The binder covered a stretch of Primosomal protein I from Actinomycetes that runs from the end of a helix through an acidic loop into a strand, along with a neighboring loop near the C-terminus. It was a nanobody, numbered here sequentially along its chain, as is the target.

Target sequence: MARIRTIKPELLTSRNVSTYSDALFRTFVGLFCYVDDQGRGENDPELIKAEIAPRIKAKTPRVIAGHIAQLAAGDDPPLCRYEVADVPYFHLVNFVQGAKHQRINRPTKSKIPPCPIHEPDGLW

Starting nanobody: DVQLVESGGGLVQPGGSLRLSCAASESLSSLGYMAWYRQGPGEQRELVAVIISATRTKYADSVKGRFTISRDNAKNMVYLLMSNLRPEDTAVYYCNRNSIKPWGQGTQVTVSS

Predicted starting complex, target first:
């Protein structure tokens, strides 16, 4: 279910985002509307394609999968992939907690399990 | 699929040290986070250490101060230096990205007096 999201100016000036191609950046911003209020989503490129870019022929599910891999790569990536019970997920790092100016009024409870690395239940 | 091969385990006495190695089939720079996990007899696999960036690492409380995770991008290797080993550190150790299949076979570490 697509959501209304805000874009903070610091996103546009960040070192990582400044290296993104326009096509990669388009996917990244689309993911803001795809993820739930905690920044989590199922890593399903077919579903993502349908929700963020249904009319962009060149942005195929395979291209989206490649963009997700790029966003998850490198030092301090803004996107973290994980699996729980063999289901692939991702979350946008610092979507809620690091975004003081991100306005998520009355957030809905997530139906997607938390990232073990960034949102641990006691081990971290 | 990214293939991960763990090595460096063995039998060691309490207080001893071991260095575990993890070879990845893809460039570490393309993989993002790397982590070590362990699974003791009859236990669930637990996260031990994470390397998020060259300057950011995290450790389970039970190993903090004794274990050090590091990576060598040029050699495409992730390491876990284990010091002052204890019997409760006995486990099969695995490297992985945030629990994404496939898992390697792991490497056995046995700490026995």
């Amino acid at each position: 279910m697509a959501r209304i999201r805000t874009i903070k100016p610091e996103l546009l000036t960040s070192r990582n985002v400044s290296t993104y191609s326009d096509a990669l950046f388009r996917t990244f911003v689309g993911l803001f509307c795809y993820v739930d209020d905690q920044g989590r989503g199922e890593n399903d490129p077919e579903l993502i394609k349908a929700e963020i870019a249904p009319r962009i022929k060149a942005k195929t599910p395979r291209v989206i999968a490649g963009h997700i891999a790029q966003l998850a790569a490198g030092d301090d990536p803004p996107l973290c992939r994980y699996e729980v019970a063999d289901v692939p997920y991702f979350h946008l790092v610092n979507f809620v907690q690091g975004a003081k100016h991100q306005r998520i009024n009355r957030p809905t409870k997530s139906k997607i399990p938390p990232c073990p690395i960034h949102e641990p239940d006691g081990l971290w | 699929d990214v293939q991960l091969v763990e090595s460096g385990g063995g039998l060691v006495q309490p207080g001893g040290s071991l260095r575990l190695s993890c070879a990845a089939s893809e460039s570490l720079s393309s993989l993002g986070y790397m982590a070590w996990y362990r699974q003791g007899p009859g236990e669930q696999r637990e996260l031990v250490a994470v390397i998020i960036s060259a300057t950011r690492t995290k450790y389970a409380d039970s190993v903090k101060g004794r274990f050090t995770i590091s990576r060598d991008n040029a050699k495409n290797m992730v390491y876990l230096l284990m010091s002052n080993l204890r019997p409760e550190d006995t486990a099969v150790y695995y490297c992985n990205r945030n629990s994404i299949k496939p898992w390697g076979q792991g490497t056995q570490v046995t700490v026995s007096s």

All structures and effects described here were predicted by computer, and none was measured. Each mutant was made from, and compared with, the best nanobody so far, called the template.

Ser30Tyr/Ile100Asp ranked far worse, and no reliable binding pose emerged. Ser30 in CDR1 had only grazed target Ala69 and Ala73, while Ile100 in CDR3 had packed against target Arg81, Tyr82 and Glu83. Aspartate would trade that nonpolar contact for a negative charge near the glutamate, though the tyrosine could also have been responsible.

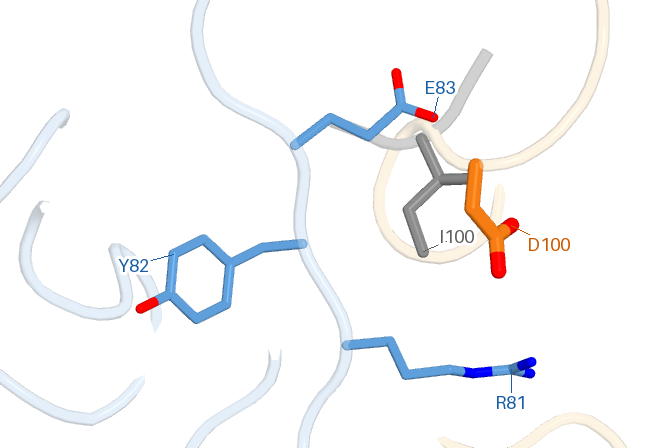
Ile100Asp beside target Arg81, Tyr82 and Glu83, with the old side chain gray, the new one orange and target residues blue. In every panel, a dashed line is a polar contact in that particular model; the description keeps to bonds found in a majority of the models.

Lys101Tyr was computed to be strongly unfavorable. This CDR3 lysine had formed a salt bridge with target Asp86 and a backbone hydrogen bond to target Glu83. The mutant could not be placed with confidence, suggesting that the positive charge helped anchor the loop.

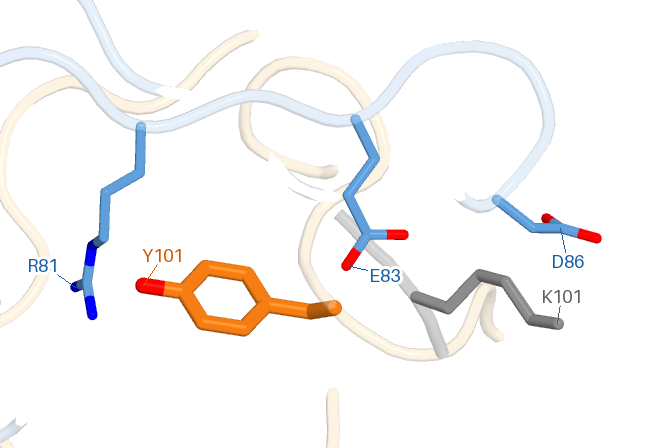
Lys101Tyr laid onto the template's pose, with target Arg81, Glu83 and Asp86.

Ser30Glu/Tyr59Phe was predicted to be harmless, with no real gain, so the template stayed. Glu30 still only brushed target Ala73, and Phe59 in CDR2 lost the tyrosine's faint contact with target Trp124. Both positions seemed peripheral.

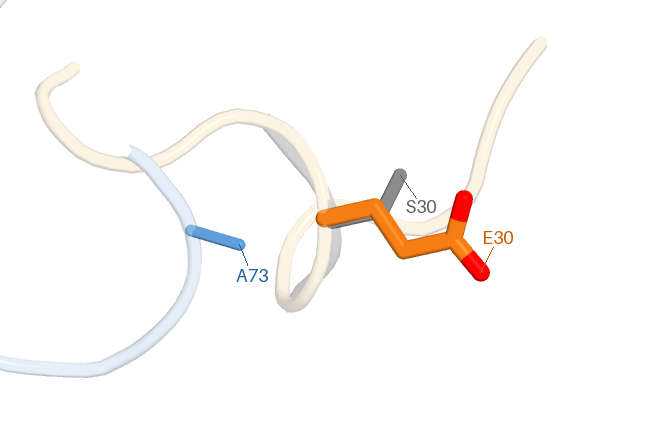
Ser30Glu near target Ala73.

Val50Pro/Ser99Thr ranked better and became the template. Pro50 in CDR2 kept the valine's packing against target Ile117 but left Trp124. In CDR3, where serine had hardly reached target Glu83, Thr99 hydrogen-bonded to its backbone and rested on Pro116. Binder Tyr33 also shifted, exchanging a hydrogen bond to target His118 for one to Asp76. A better-seated CDR3 is a plausible explanation, but neither mutation was tested alone.

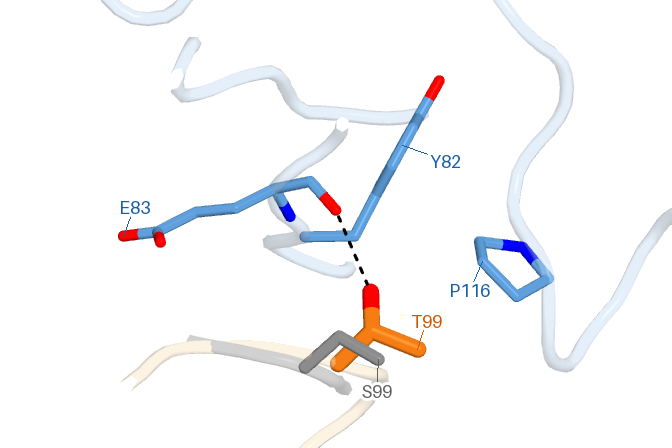
Ser99Thr with target Tyr82, Glu83 and Pro116.

With Tyr33Arg/Ile52Pro, predicted affinity was much lower and the pose uncertain. Tyr33 in CDR1 had lain against target Asp76, Pro77, Cys80, Val93 and His118, and Ile52 in CDR2 had packed on target Ile117 with a backbone hydrogen bond to His118. Arginine may have suited that partly nonpolar patch poorly, or proline, which lacks a backbone NH, may have distorted CDR2.

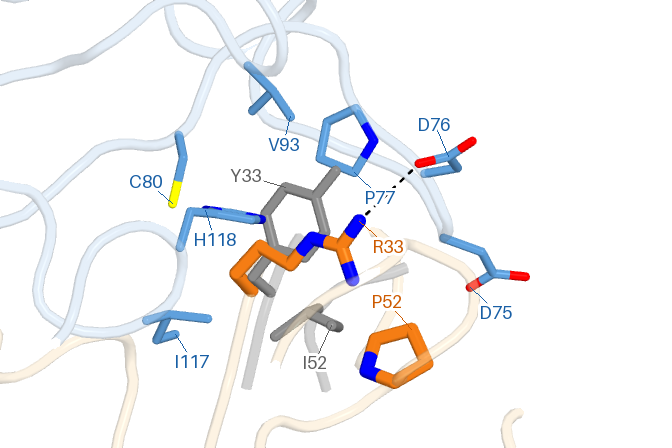
Tyr33Arg/Ile52Pro among target Asp76, Pro77, Cys80, Ile117 and His118.

Thr99Tyr was predicted to be helpful and was carried forward. Tyrosine gave up the threonine's hydrogen bond but stayed on target Pro116, and binder Asn98 gained a backbone-to-backbone hydrogen bond with target Glu83. Aromatic rings stack well on proline, which may have settled CDR3 against the strand.

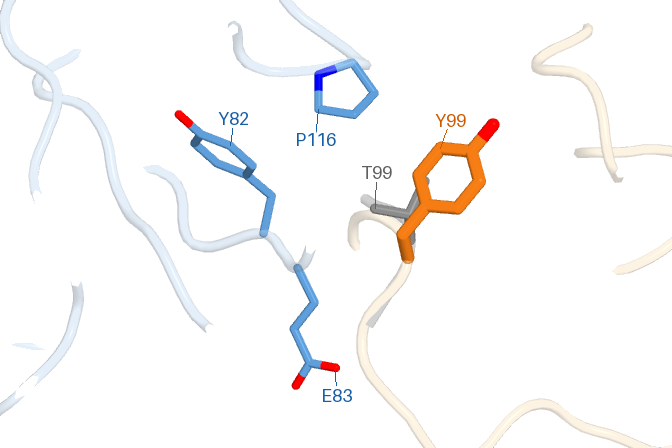
Thr99Tyr beside target Tyr82, Glu83 and Pro116.

Gly32Met ranked much worse, without a credible pose. This CDR1 glycine had sat just within reach of target Ala72, Ala73, Gly74 and Pro77, so there was probably no room for a long side chain.

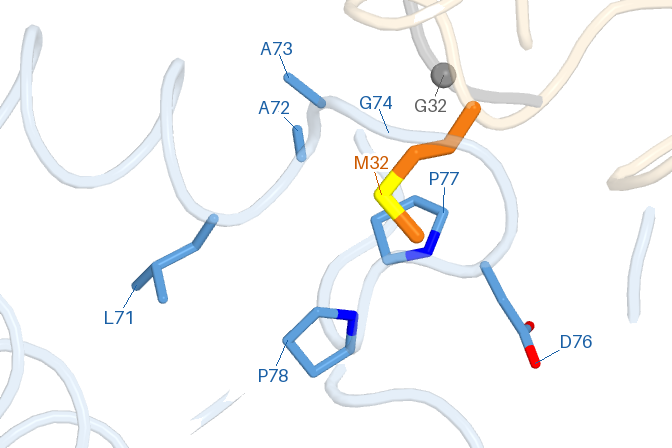
Gly32Met laid onto the template's pose, near target Ala72, Ala73, Gly74 and Pro77.

Ile100Lys was computed to be very unfavorable, and its pose was unresolved. Isoleucine's packing along target Arg81, Tyr82 and Glu83 was apparently hard to replace with a flexible, charged side chain, which Arg81 might also repel.

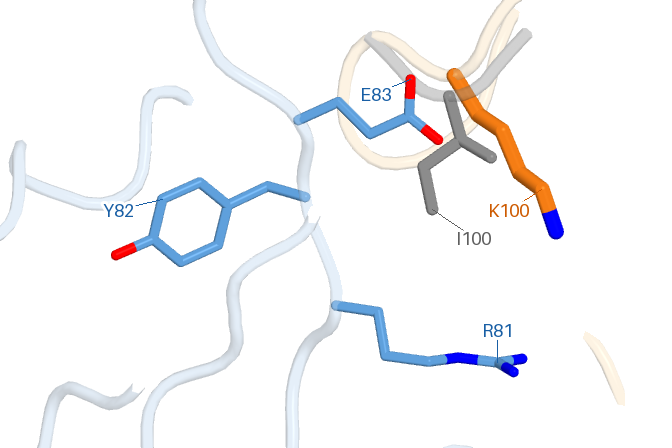
Ile100Lys laid onto the template's pose, with target Arg81, Tyr82 and Glu83.

For Ala54Ser/Tyr99Lys, predicted affinity was far lower, with no dependable pose. Ala54 in CDR2 had touched target Asp75 and Asp76, and Tyr99 had covered target Pro116. Losing the ring was the larger chemical change, but this pair could not separate the two effects.

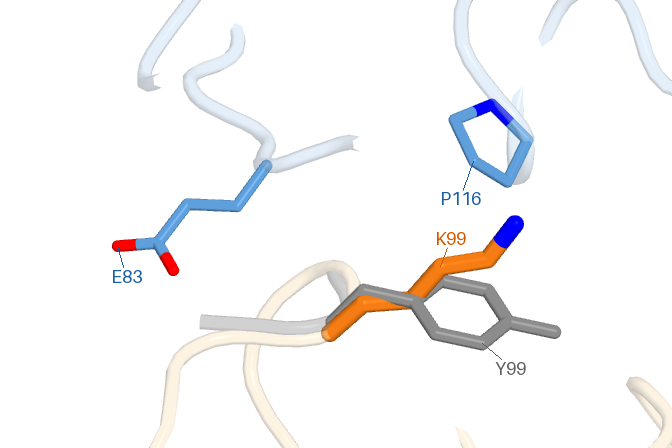
Tyr99Lys laid onto the template's pose, with target Glu83 and Pro116.

Ile51Val/Tyr99Lys also ranked far worse. Position 51 in CDR2 only skimmed target Ile117 with either side chain. Lys99 still reached target Pro116, but the hydrogen bonds from binder Asn98 to target Glu83 and from binder Asn73 to target Asp75 disappeared. Two poor results sharing the lysine made it the likelier cause.

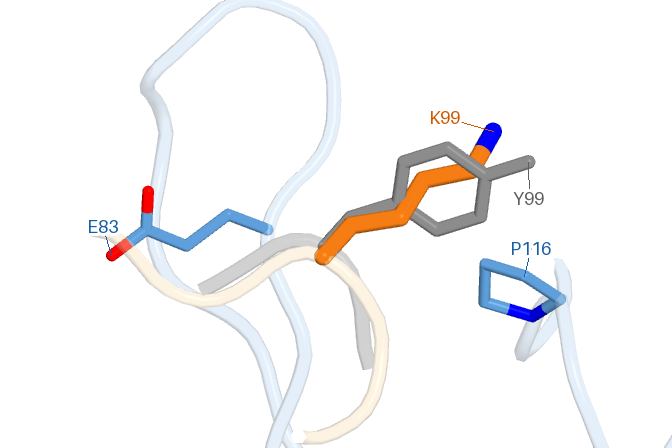
Tyr99Lys near target Glu83 and Pro116.

Predicted affinity was higher for Tyr33Ile/Lys101Arg, which became the template. Ile33 kept only the packing on target Pro77 out of the tyrosine's many contacts, while binder Ile52 gained a backbone-to-backbone hydrogen bond with target Asp76. Arg101 formed salt bridges with both Glu83 and Asp86 of the target, where lysine had bridged only Asp86, and added hydrogen bonds involving the backbone. Arginine's broad charged group suits a pair of acids, although the smaller residue at 33 may also have helped by letting CDR2 settle.

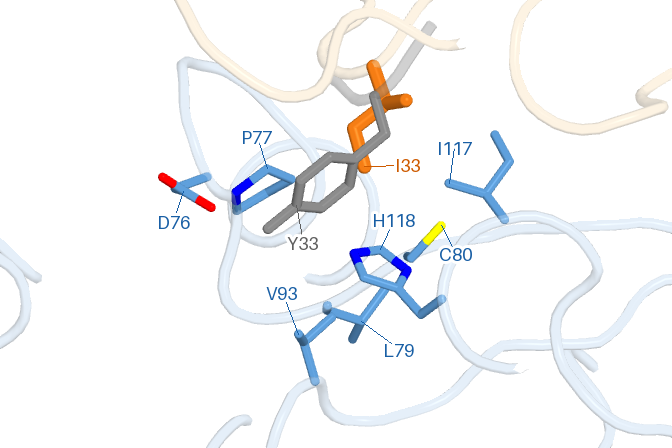
Tyr33Ile with target Asp76, Pro77, Cys80, Val93 and His118.

Gly32Asn was predicted to be very harmful and gave no trustworthy pose. Like methionine, asparagine added bulk where glycine had closely approached target Ala72, Ala73 and Gly74. The position probably needed glycine's small size or its backbone freedom.

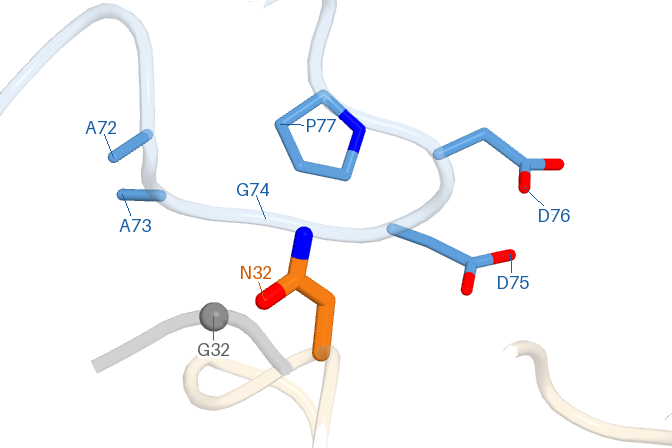
Gly32Asn near target Ala72, Ala73 and Gly74.

Ile100Trp ranked far worse. Tryptophan packed against the same target residues, Arg81, Tyr82 and Glu83, so the contacts did not explain the drop. The large ring may simply have fitted less well.

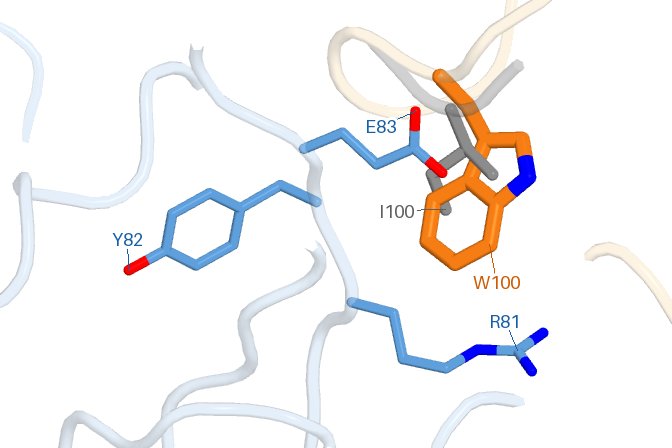
Ile100Trp against target Arg81, Tyr82 and Glu83.

Arg56Leu/Ile100Val was computed to be unfavorable. Leu56 in CDR2 lost the arginine's salt bridge with target Asp76, and the shorter Val100 kept target Tyr82 and Glu83 but no longer reached Arg81. Either loss could have accounted for the result.

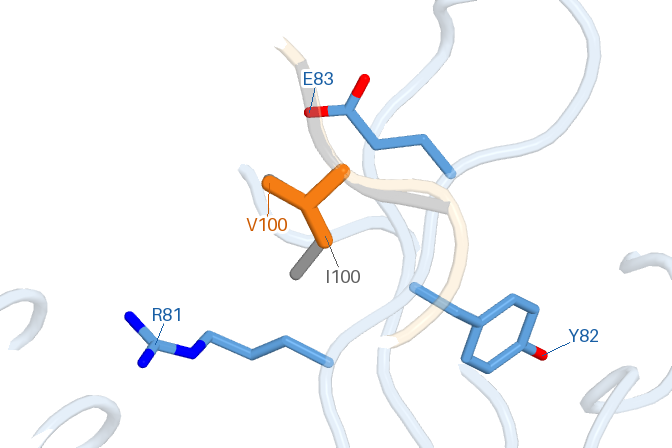
Ile100Val beside target Arg81, Tyr82 and Glu83.

Ile52Met/Tyr99Leu had lower predicted affinity. Met52 retained the backbone hydrogen bond with target Asp76 but lost isoleucine's packing on Asp76 and Ile117. Leu99 stayed on target Pro116, while binder Asn98 lost touch with target Cys80. Both replacements were hydrophobic, so shape probably mattered at one or both sites.

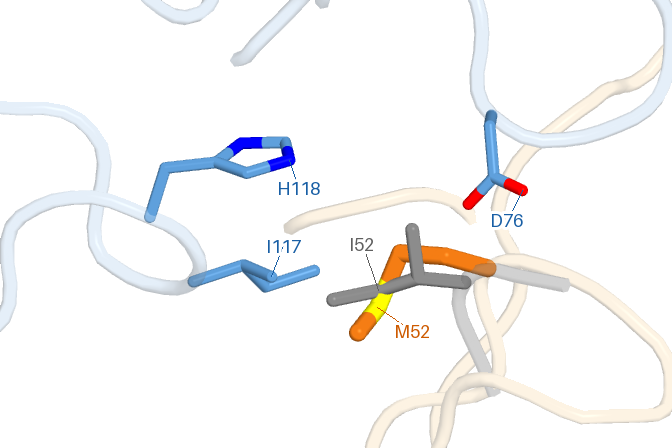
Ile52Met with target Asp76, Ile117 and His118.

Tyr99Lys on its own ranked far worse, showing that the lysine was enough to cause a large drop in this template. It still contacted target Pro116, so the contacts offered little explanation, but a flat ring presumably covers proline better than a mobile, charged chain does.

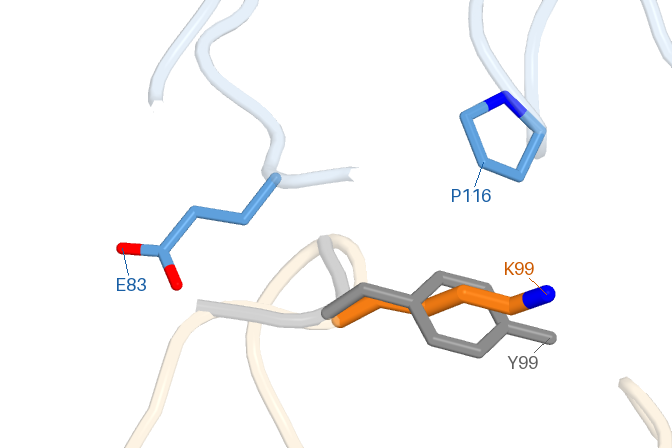
Tyr99Lys beside target Glu83 and Pro116.

Ala54Ile/Asn98His was computed to be strongly unfavorable. Ile54 made more contact with target Asp75 than alanine had. His98 kept asparagine's packing on target Cys80, Tyr82 and Ile117 and added Cys115 and Pro116, but the backbone hydrogen bond with Glu83 was gone. The extra bulk may have pushed CDR3 off the strand, though Ile54 could have contributed.

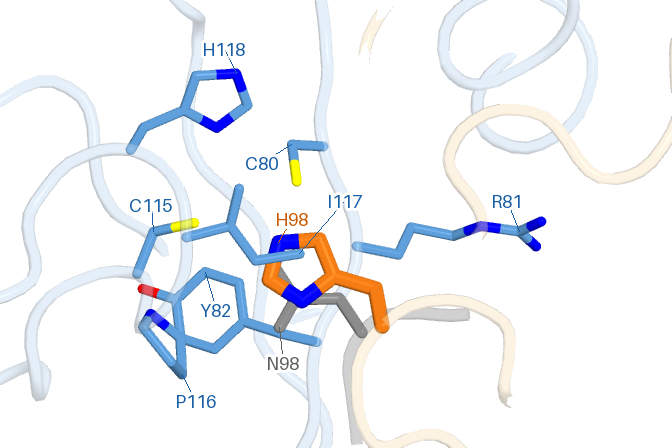
Asn98His among target Cys80, Tyr82, Cys115, Pro116 and Ile117.

Asn98Leu was predicted to be severely harmful, leaving no convincing pose. Asparagine had nestled among target Cys80, Tyr82 and Ile117 while its backbone paired with Glu83. Taken with the histidine result, this suggested that the site favors a compact polar residue despite its largely nonpolar walls.

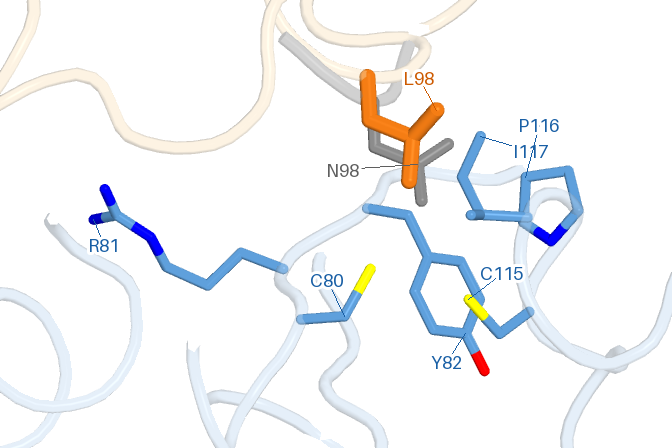
Asn98Leu with target Cys80, Tyr82 and Ile117.

Ile52Arg/Ala54Pro ranked much worse. Arg52 gained a salt bridge with target Asp76 and a hydrogen bond to His118, but lost the backbone pairing with Asp76 and the packing on Ile117. Pro54 made no lasting contact, and binder Ile33 moved from target Pro77 to Ile117 and Trp124. The new polar contacts apparently did not make up for this rearrangement, which either mutation could have caused.

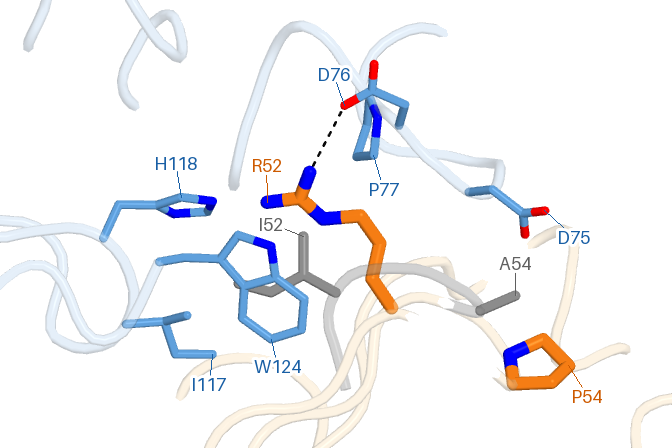
Ile52Arg/Ala54Pro with target Asp75, Asp76, Ile117, His118 and Trp124.

The best design overall was the template established by Tyr33Ile/Lys101Arg, which differed from the starting nanobody by Tyr33Ile/Val50Pro/Ser99Tyr/Lys101Arg. It ranked far better than the start, and its interface was predicted with confidence.

Final nanobody: DVQLVESGGGLVQPGGSLRLSCAASESLSSLGIMAWYRQGPGEQRELVAPIISATRTKYADSVKGRFTISRDNAKNMVYLLMSNLRPEDTAVYYCNRNYIRPWGQGTQVTVSS

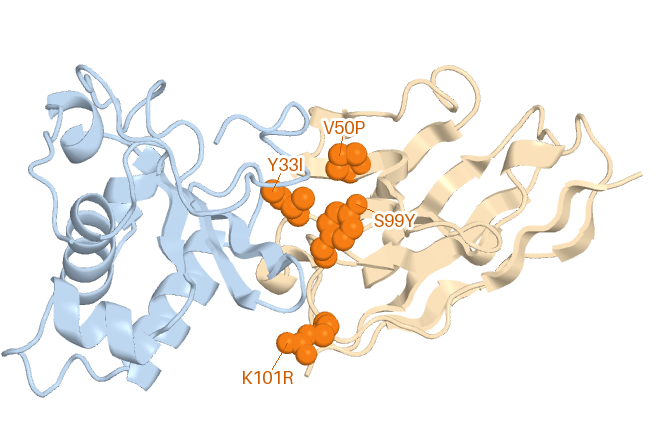
The whole final complex, with the target pale blue, the binder pale orange and the side chains that differ from the start as orange spheres.

Against this target, the predictions favored a CDR3 lying along the strand: compact Asn98 paired with the backbone of target Glu83, aromatic Tyr99 on target Pro116, Ile100 across target Arg81 to Glu83, and a positive residue at 101, arginine in the best design, facing target Glu83 and Asp86. At the acidic loop, they favored keeping binder Gly32, with Ser29 and Ile52 making backbone hydrogen bonds to target Gly74 and Asp76. Binder Ile33 on target Pro77, Pro50 and Ile52 on target Ile117, and Arg56 bridging to target Asp76 completed the interface, though these positions were only changed in pairs. The predictions argued against added bulk at binder position 32, leucine at 98, lysine at 99, charge or a large ring at 100, and loss of the charge at 101.